Interviewer: The target is a BadM/Rrf2 family transcriptional regulator from Maribacter: MEMLSNASKYAINAVLFLALDAHKDRKIGVKEIAAGIDVPVAFLAKLLQNLSRKGVVSSTKGPNGGFYLTEENRLQKLLVVIDHIDGLSKLKECVLGLSSCNSEKPCPMHTLVQPLRKKFLYELSNNSISAFAEKVQKGETFLNY

The starting design is a 63-residue minibinder: SDDFDDFFDLDDDDDDELFRRFLKAFDSGEGSGRFSRRRARRMDRFWRAIFRALGLEPLFDFI

Co-folded model of the target and the binder:
Amino acid sequence: MEMLSNASKYAINAVLFLALDAHKDRKIGVKEIAAGIDVPVAFLAKLLQNLSRKGVVSSTKGPNGGFYLTEENRLQKLLVVIDHIDGLSKLKECVLGLSSCNSEKPCPMHTLVQPLRKKFLYELSNNSISAFAEKVQKGETFLNY
Amino acid sequence: SDDFDDFFDLDDDDDDELFRRFLKAFDSGEGSGRFSRRRARRMDRFWRAIFRALGLEPLFDFI
Repeated sequence: MEMLSNASKYAINAVLFLALDAHKDRKIGVKEIAAGIDVPVAFLAKLLQNLSRKGVVSSTKGPNGGFYLTEENRLQKLLVVIDHIDGLSKLKECVLGLSSCNSEKPCPMHTLVQPLRKKFLYELSNNSISAFAEKVQKGETFLNY
Repeated sequence: SDDFDDFFDLDDDDDDELFRRFLKAFDSGEGSGRFSRRRARRMDRFWRAIFRALGLEPLFDFI
């Protein structure tokens, strides 16, 4: 998917993993998160450290430390996570039909795809981390009948 | 230590440019042997589930 970098994809995966079960009273270490979402530990550690510096997730150092989400973290919109990783310029260019997302597609195909990109951007702007985690969890359970 | 594993925030806190270079190398796949086709397919399945949860799954293949 050209709209998001791999780093943003992994960041959202990690944040949603935390949203399901990580609180101040139940912090999760980087090794457990990396195993749960299947990413290299060293990459995930740098990614989560950066997100913690930006206030997207919370962390505590030390033997009882780990990563977790506060209520304030959980109310942030998913678009904010992408902003901290990639900035919004590439995503906005893609939604506006500029060259960053059209390297392989001609302009007429772009007009067919743009409403879909705008709808996706709308969903990222209007779903909090916690709301999105609930949607994914319920959707998978409901759809696997 | 002079090693990067003393604690998980070993990167220079005031250098977002180095962090962005790290992400760019990872995203291209050229700076890492750590990214596999199996991991790429798993990430793709995760994001397809995201689109499904948004009611956008039929549209995933166009993006």

Where does it sit?

Designer: Its second helix lies against target Ala7, Phe43 and Leu47, while its third and fourth cover a largely hydrophobic surface including target Ile12, Leu116, Phe120 and Phe132. Every structure and binding effect here is computed, not measured.

Interviewer: Tell me if Phe22Arg/Ala49Arg compromises binding.

Designer: Yes, predicted binding is compromised. Binder Phe22 rests on target Phe43 and Lys46, while Ala49 has no steady partner. The variant has no reliable pose, so contacts cannot explain the loss.

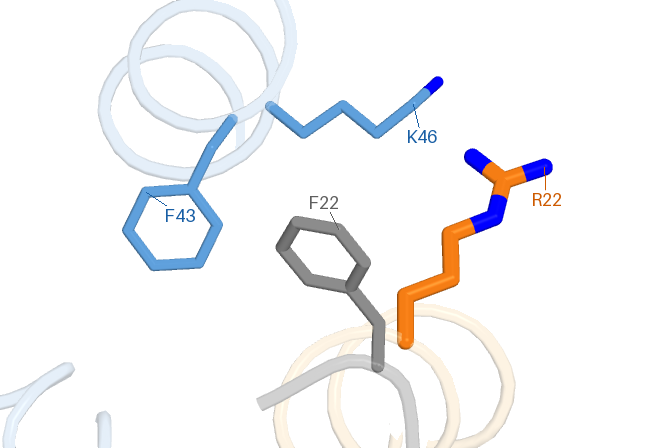
Phe22Arg near target Phe43 and Lys46, with the old side chain gray, the new orange and target residues blue. The close-ups each come from a single predicted structure, whose polar contacts are dashed; some don't hold up in repeat predictions, and the text doesn't count them.

Interviewer: Does Phe19Arg/Ile63Leu weaken or strengthen the grip?

Designer: It is predicted to weaken it. Binder Phe19 touches target Leu47 and Asn50, and Ile63 touches target Met1 and Met3. The new pose is uncertain, but a charge may suit Phe19's partly greasy site poorly.

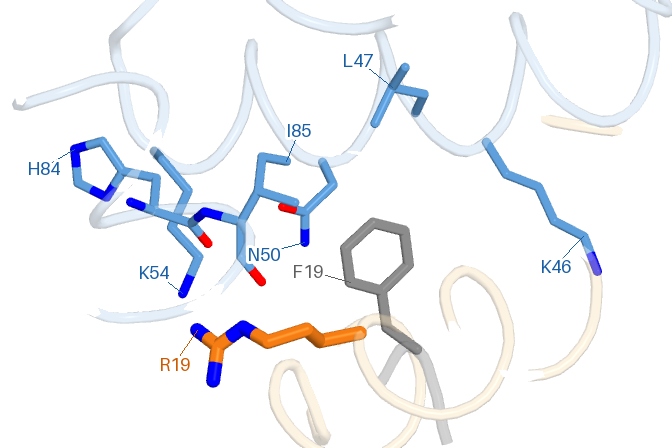
Phe19Arg, overlaid on the earlier pose, near target Leu47 and Asn50.

Interviewer: If I introduce Phe22Tyr/Leu23Tyr/Leu59Gly, does binding go down?

Designer: No, predicted binding holds steady. Binder Tyr22 shifts to target Ala42, Tyr23 keeps target Ala7 and Phe43, and Gly59 only grazes target Leu116. New contacts elsewhere may compensate. The starting design stays the current lead.

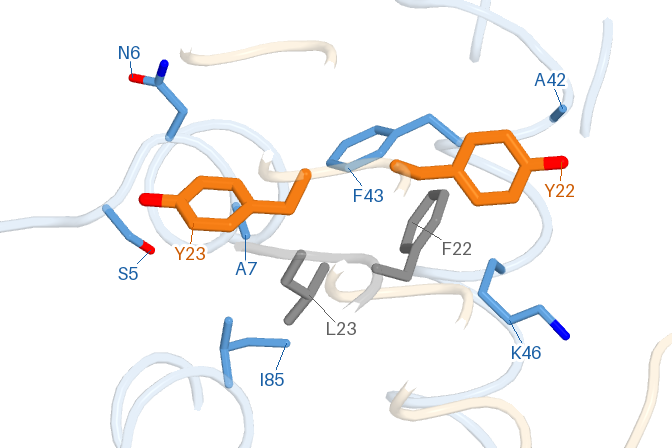
Leu23Tyr and Phe22Tyr near target Ala7, Ala42 and Phe43.

Interviewer: Summarise the consequence of Phe35Gln/Phe46Met/Ala53Arg.

Designer: Enhanced predicted binding, making this the current lead. Binder residue 35 leaves target Tyr10, flexible Met46 trades target Asn13 for hydrophobic Phe142, and Arg53 moves from target Lys135 to Val136 and the like-charged Lys138. Binder Trp47 gains a hydrogen bond to target Asn13. No single edit can take credit.

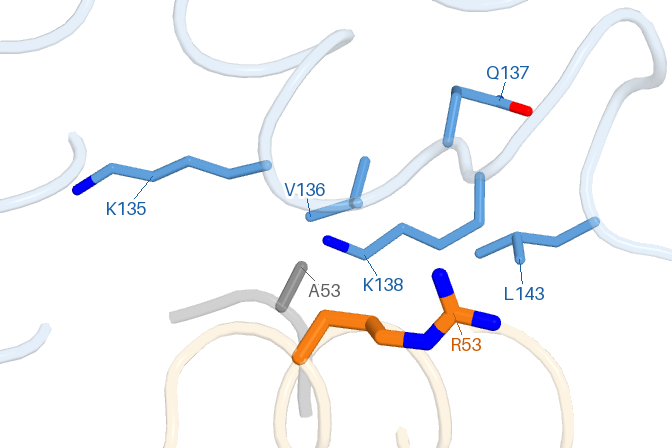
Ala53Arg near target Lys135, Val136 and Lys138.

Interviewer: Say whether Leu23Val/Met43Leu hurts or helps.

Designer: It is predicted to help, and both edits carry forward. Binder Val23 keeps target Ala7 and swaps Phe43 for Ile85. Leu43 adds target Asn6 to Lys9 and Tyr10. These branched hydrophobic side chains may fit more snugly.

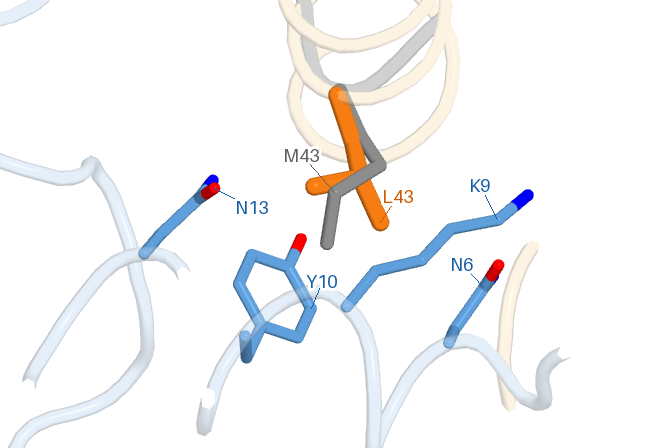
Met43Leu near target Asn6, Lys9 and Tyr10.

Interviewer: Relative to the current lead, is Asp44Asn/Ala49Arg tighter or looser?

Designer: Neither; predicted affinity is similar. Binder residue 44 loses only a glancing contact with target Lys9, and Arg49 touches target Tyr145 as alanine does.

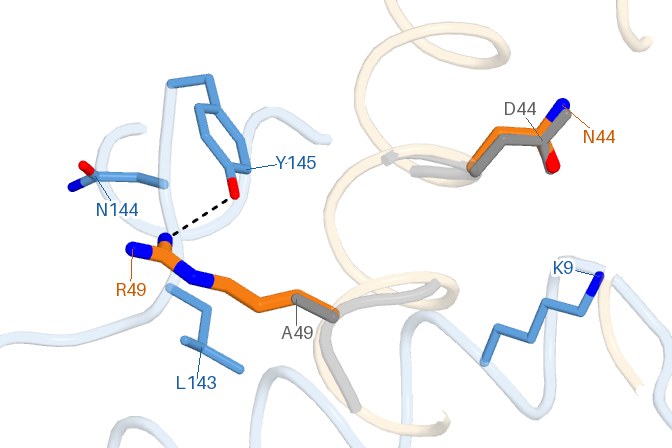
Ala49Arg and Asp44Asn near target Lys9 and Tyr145.

Interviewer: Does Phe19Tyr/Leu54Gln compromise binding?

Designer: Yes, predicted binding falls sharply. Binder Phe19 sits against target Leu47, Asn50 and Ile85, and Leu54 nestles among target residues including Phe120, Phe132 and Val136. No dependable pose emerges, but both edits add polar groups to hydrophobic sites, where shedding water is probably costly.

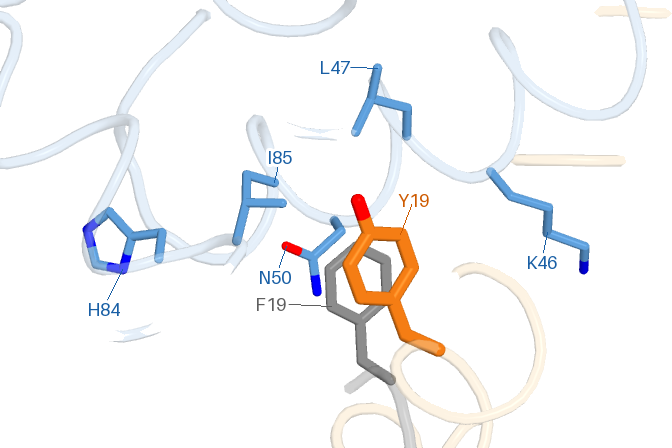
Phe19Tyr near target Leu47, Asn50 and Ile85.

Interviewer: Does Gly33Tyr/Arg39Gln weaken or strengthen the grip?

Designer: It strengthens the modelled grip and becomes the current lead. Binder Tyr33 lays a ring on target Ala42 and Phe43, where glycine has no steady contact. Gln39 stays against target Asp38, Val39 and Pro40 without arginine's salt bridge. Added packing, also from binder Phe26, may outweigh that loss.

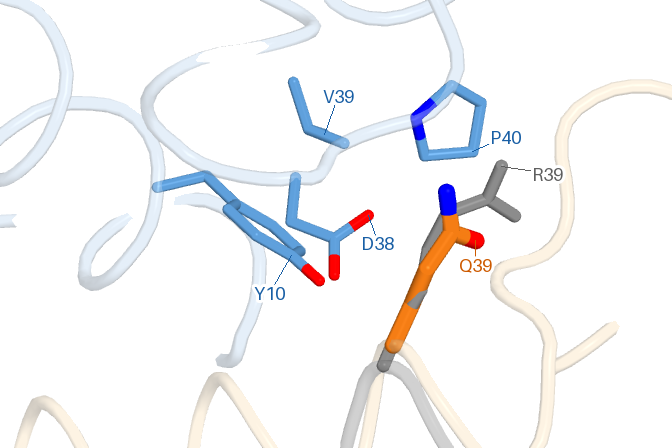
Arg39Gln near target Asp38, Val39 and Pro40.

Interviewer: With Pro58Phe/Ile63Leu, does binding go down?

Designer: No, it is expected to hold steady. Binder Phe58 adds target Met109 to Leu116, and Leu63 settles on target Met1. Binder Ile50 loses target Val136, perhaps cancelling any gain.

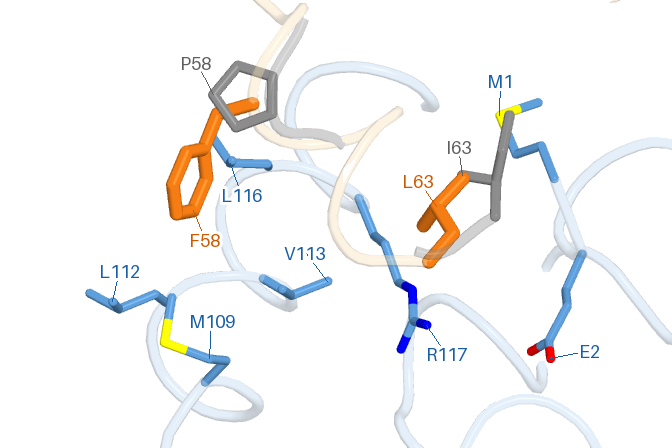
Ile63Leu and Pro58Phe near target Met1, Met109 and Leu116.

Interviewer: Summarise what Asp44Asn/Ala49Arg does in the current lead.

Designer: Predicted binding is essentially unaltered. Binder residue 44 remains without a steady partner. Arg49 adds a salt bridge to target Glu140 and a hydrogen bond to target Tyr145, but binder Arg42 loses its own bond to that tyrosine, possibly an even trade.

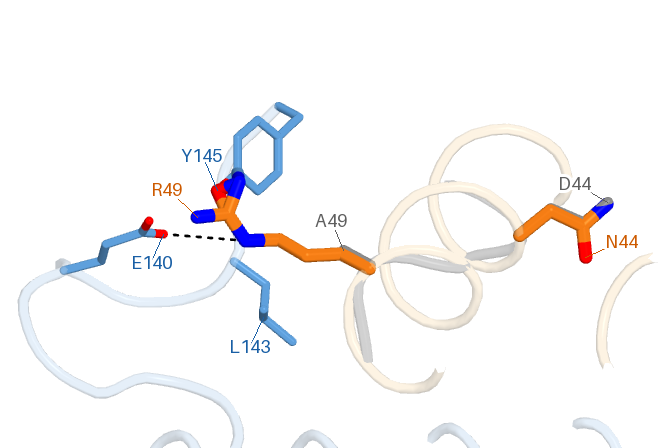
Ala49Arg and Asp44Asn near target Glu140, Leu143 and Tyr145.

Interviewer: Does Phe22Arg/Ser32Pro hurt or help?

Designer: It helps in the predictions, and both edits are kept. Binder Arg22 loses target Phe43 and sits by the like-charged Lys46, while residue 32 has no steady contact before or after. Those contacts don't explain the gain. Proline may stiffen the loop, and binder Asp14 gains a salt bridge to target Lys46.

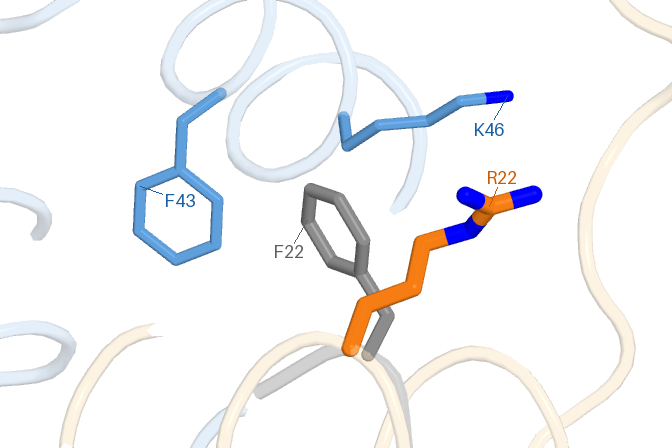
Phe22Arg near target Phe43 and Lys46.

Interviewer: Is Asp13Val/Ile63Leu tighter or looser than the current lead?

Designer: Neither, by prediction. Binder Val13 picks up target Gln49, and Leu63 touches target Met1 as isoleucine does. These loop contacts seem to add little.

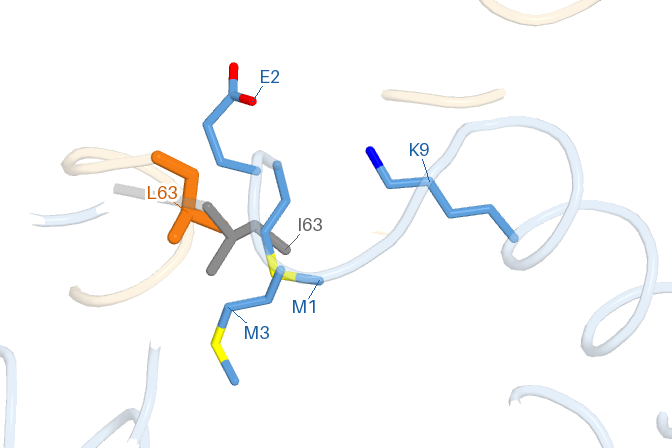
Ile63Leu near target Met1, Glu2 and Met3.

Interviewer: Tell me if Ile50Phe/Pro58Val/Ile63Ser compromises binding.

Designer: Yes, computed binding suffers. Binder Ile50 touches target Phe132, Val136 and Phe142, whereas phenylalanine keeps only Phe132. Val58 meets target Leu116, and Ser63 moves from target Met1 to Glu2. The ring may be too bulky, since binder Trp47 also loses target Phe120.

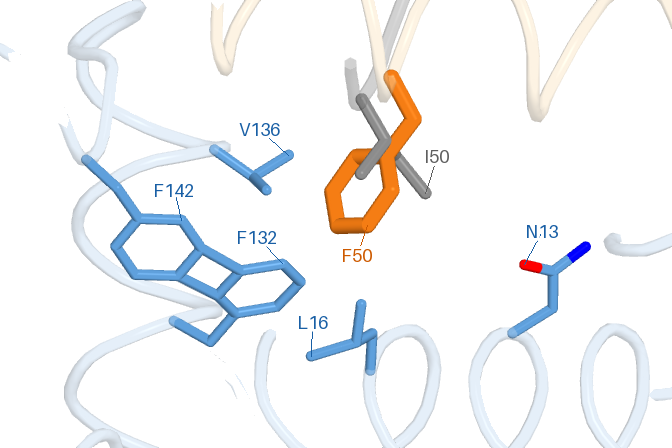
Ile50Phe near target Phe132, Val136 and Phe142.

Interviewer: Does Ala49Arg/Ile63Leu weaken or strengthen the grip?

Designer: Neither; the modelled grip hardly changes. Binder Arg49 reaches target Tyr145, while Leu63 leaves target Met1 and just brushes Val113. Both positions seem to tolerate these swaps.

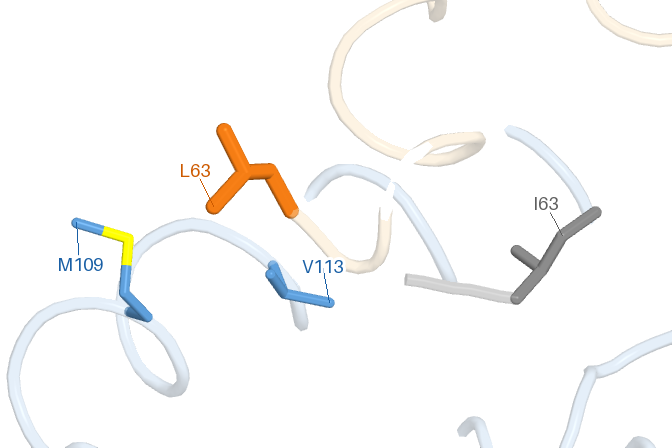
Ile63Leu near target Met109 and Val113, with the old binder overlaid on the new pose.

Interviewer: If I introduce Phe4Trp/Phe7Tyr, does binding drop?

Designer: No, predicted binding stays level. Binder Trp4 skims target Gly62, and Tyr7 gives up phenylalanine's contacts with target Val30, Val41 and Ala45. This suggests the first helix contributes little.

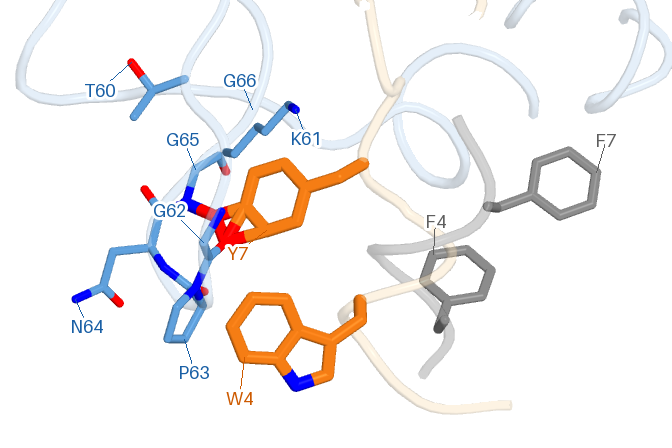
Phe7Tyr and Phe4Trp with target Lys61, Gly62 and Pro63, the old binder overlaid on the new pose.

Interviewer: Summarise the consequence of Val23Leu/Ile63Asn.

Designer: Reduced predicted binding. Binder Leu23 keeps target Ile85 but trades Ala7 for Phe43, and binder Tyr33 loses target Lys46. Asn63 retains target Met1 and hydrogen bonds to Arg117. Valine may suit this lead better, though neither edit is isolated.

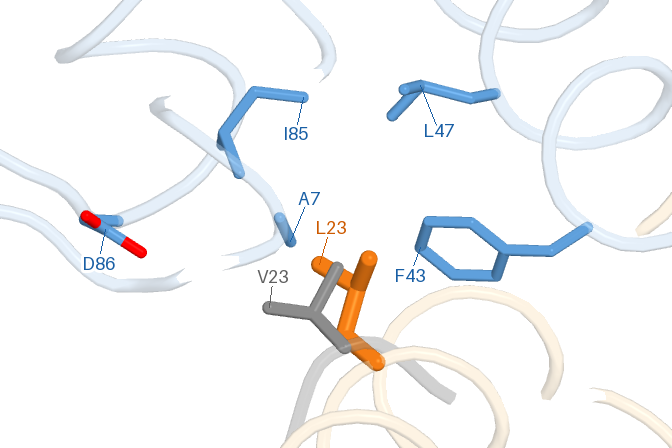
Val23Leu near target Ala7, Phe43 and Ile85.

Interviewer: Say whether Arg22Phe/Arg53Pro hurts or helps.

Designer: It is expected to hurt. Binder Phe22 regains target Phe43, but Pro53 loses target Val136. Proline lacks the backbone hydrogen a helix needs, so it may distort the third helix.

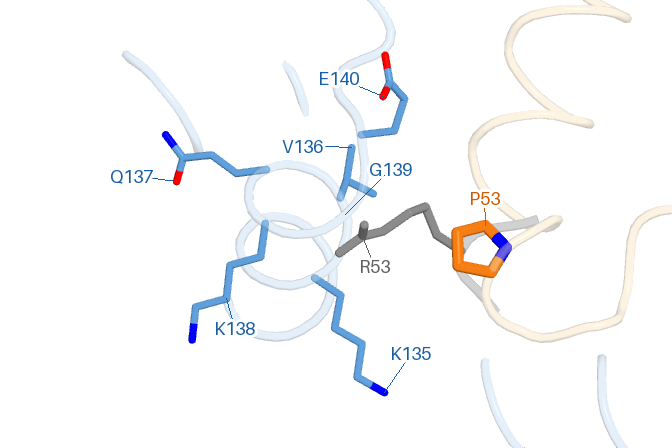
Arg53Pro near target Lys135, Val136 and Lys138.

Interviewer: Is Phe26Val/Leu54Ile/Leu59Ile tighter or looser than the current lead?

Designer: Looser, as modelled. Binder Val26 keeps target Phe43 but loses Asn6, Ala7, Tyr10 and Pro40. Ile54 gives up target Phe120 and Glu123 while gaining Lys135, and Ile59 loses target Arg117 and Phe120. Side chains that branch near the backbone probably lack the reach here.

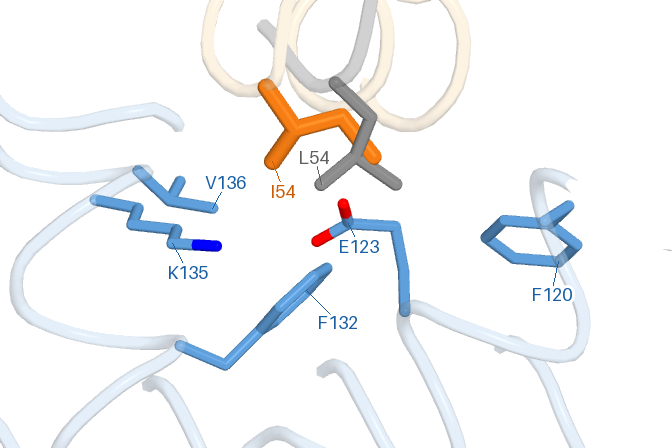
Leu54Ile near target Phe120, Glu123, Phe132 and Lys135.

Interviewer: Does Phe51Val/Leu56Phe compromise binding?

Designer: Yes, predicted binding weakens. Binder Val51 no longer reaches target Phe120, and Phe56 swaps target Leu116 for Glu123 while keeping Lys119 and Phe120. A ring at 56 apparently cannot replace the one lost at 51.

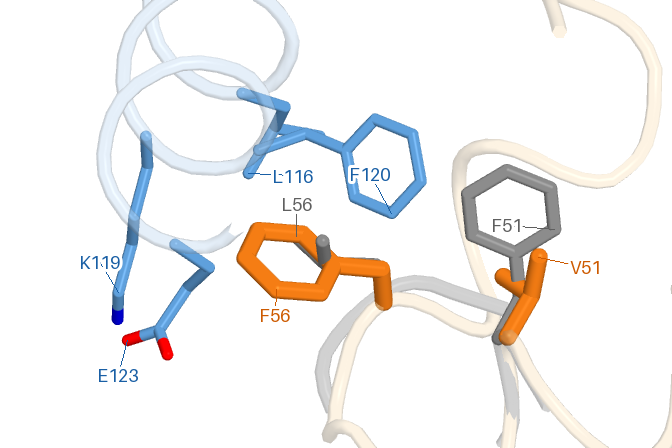
Leu56Phe and Phe51Val near target Leu116, Lys119, Phe120 and Glu123.

Interviewer: Which design is best overall?

Designer: The current lead, predicted to bind far better than the start, with a confidently modelled interface. It carries Phe22Arg/Leu23Val/Ser32Pro/Gly33Tyr/Phe35Gln/Arg39Gln/Met43Leu/Phe46Met/Ala53Arg.

Its sequence is: SDDFDDFFDLDDDDDDELFRRRVKAFDSGEGPYRQSRRQARRLDRMWRAIFRRLGLEPLFDFI

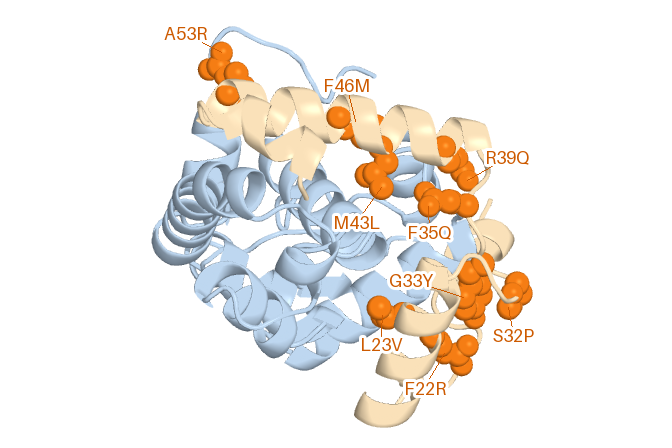
The final complex, target pale blue and binder pale orange, with side chains that differ from the start as orange spheres.

Interviewer: What does this target want from a binder?

Designer: The predictions favor well-fitted hydrophobic side chains on two surfaces. On one, binder Phe19 and compact Val23 cover target Leu47, Ile85 and Ala7, while the rings of Phe26 and Tyr33 meet target Phe43. On the other, binder Trp47, Phe51 and leucines 54, 56 and 59 surround target Phe120, with aliphatic Met46 and Ile50 against target Phe142 and Leu43 against target Tyr10.

Polar partners border these patches: binder Asp14 and Asp16 pair with target Lys46, Arg53 and Lys54, and binder Arg38 and Arg42 with target Asp38. Extra contacts from binder positions 13, 49 and 58 bring no clear predicted gain.

Because the edits come in groups, the cautions are inferences. The predictions disfavor polar groups at binder 19 and 54, smaller side chains at 26 and 51, a ring at 50, and proline at 53 within the helix.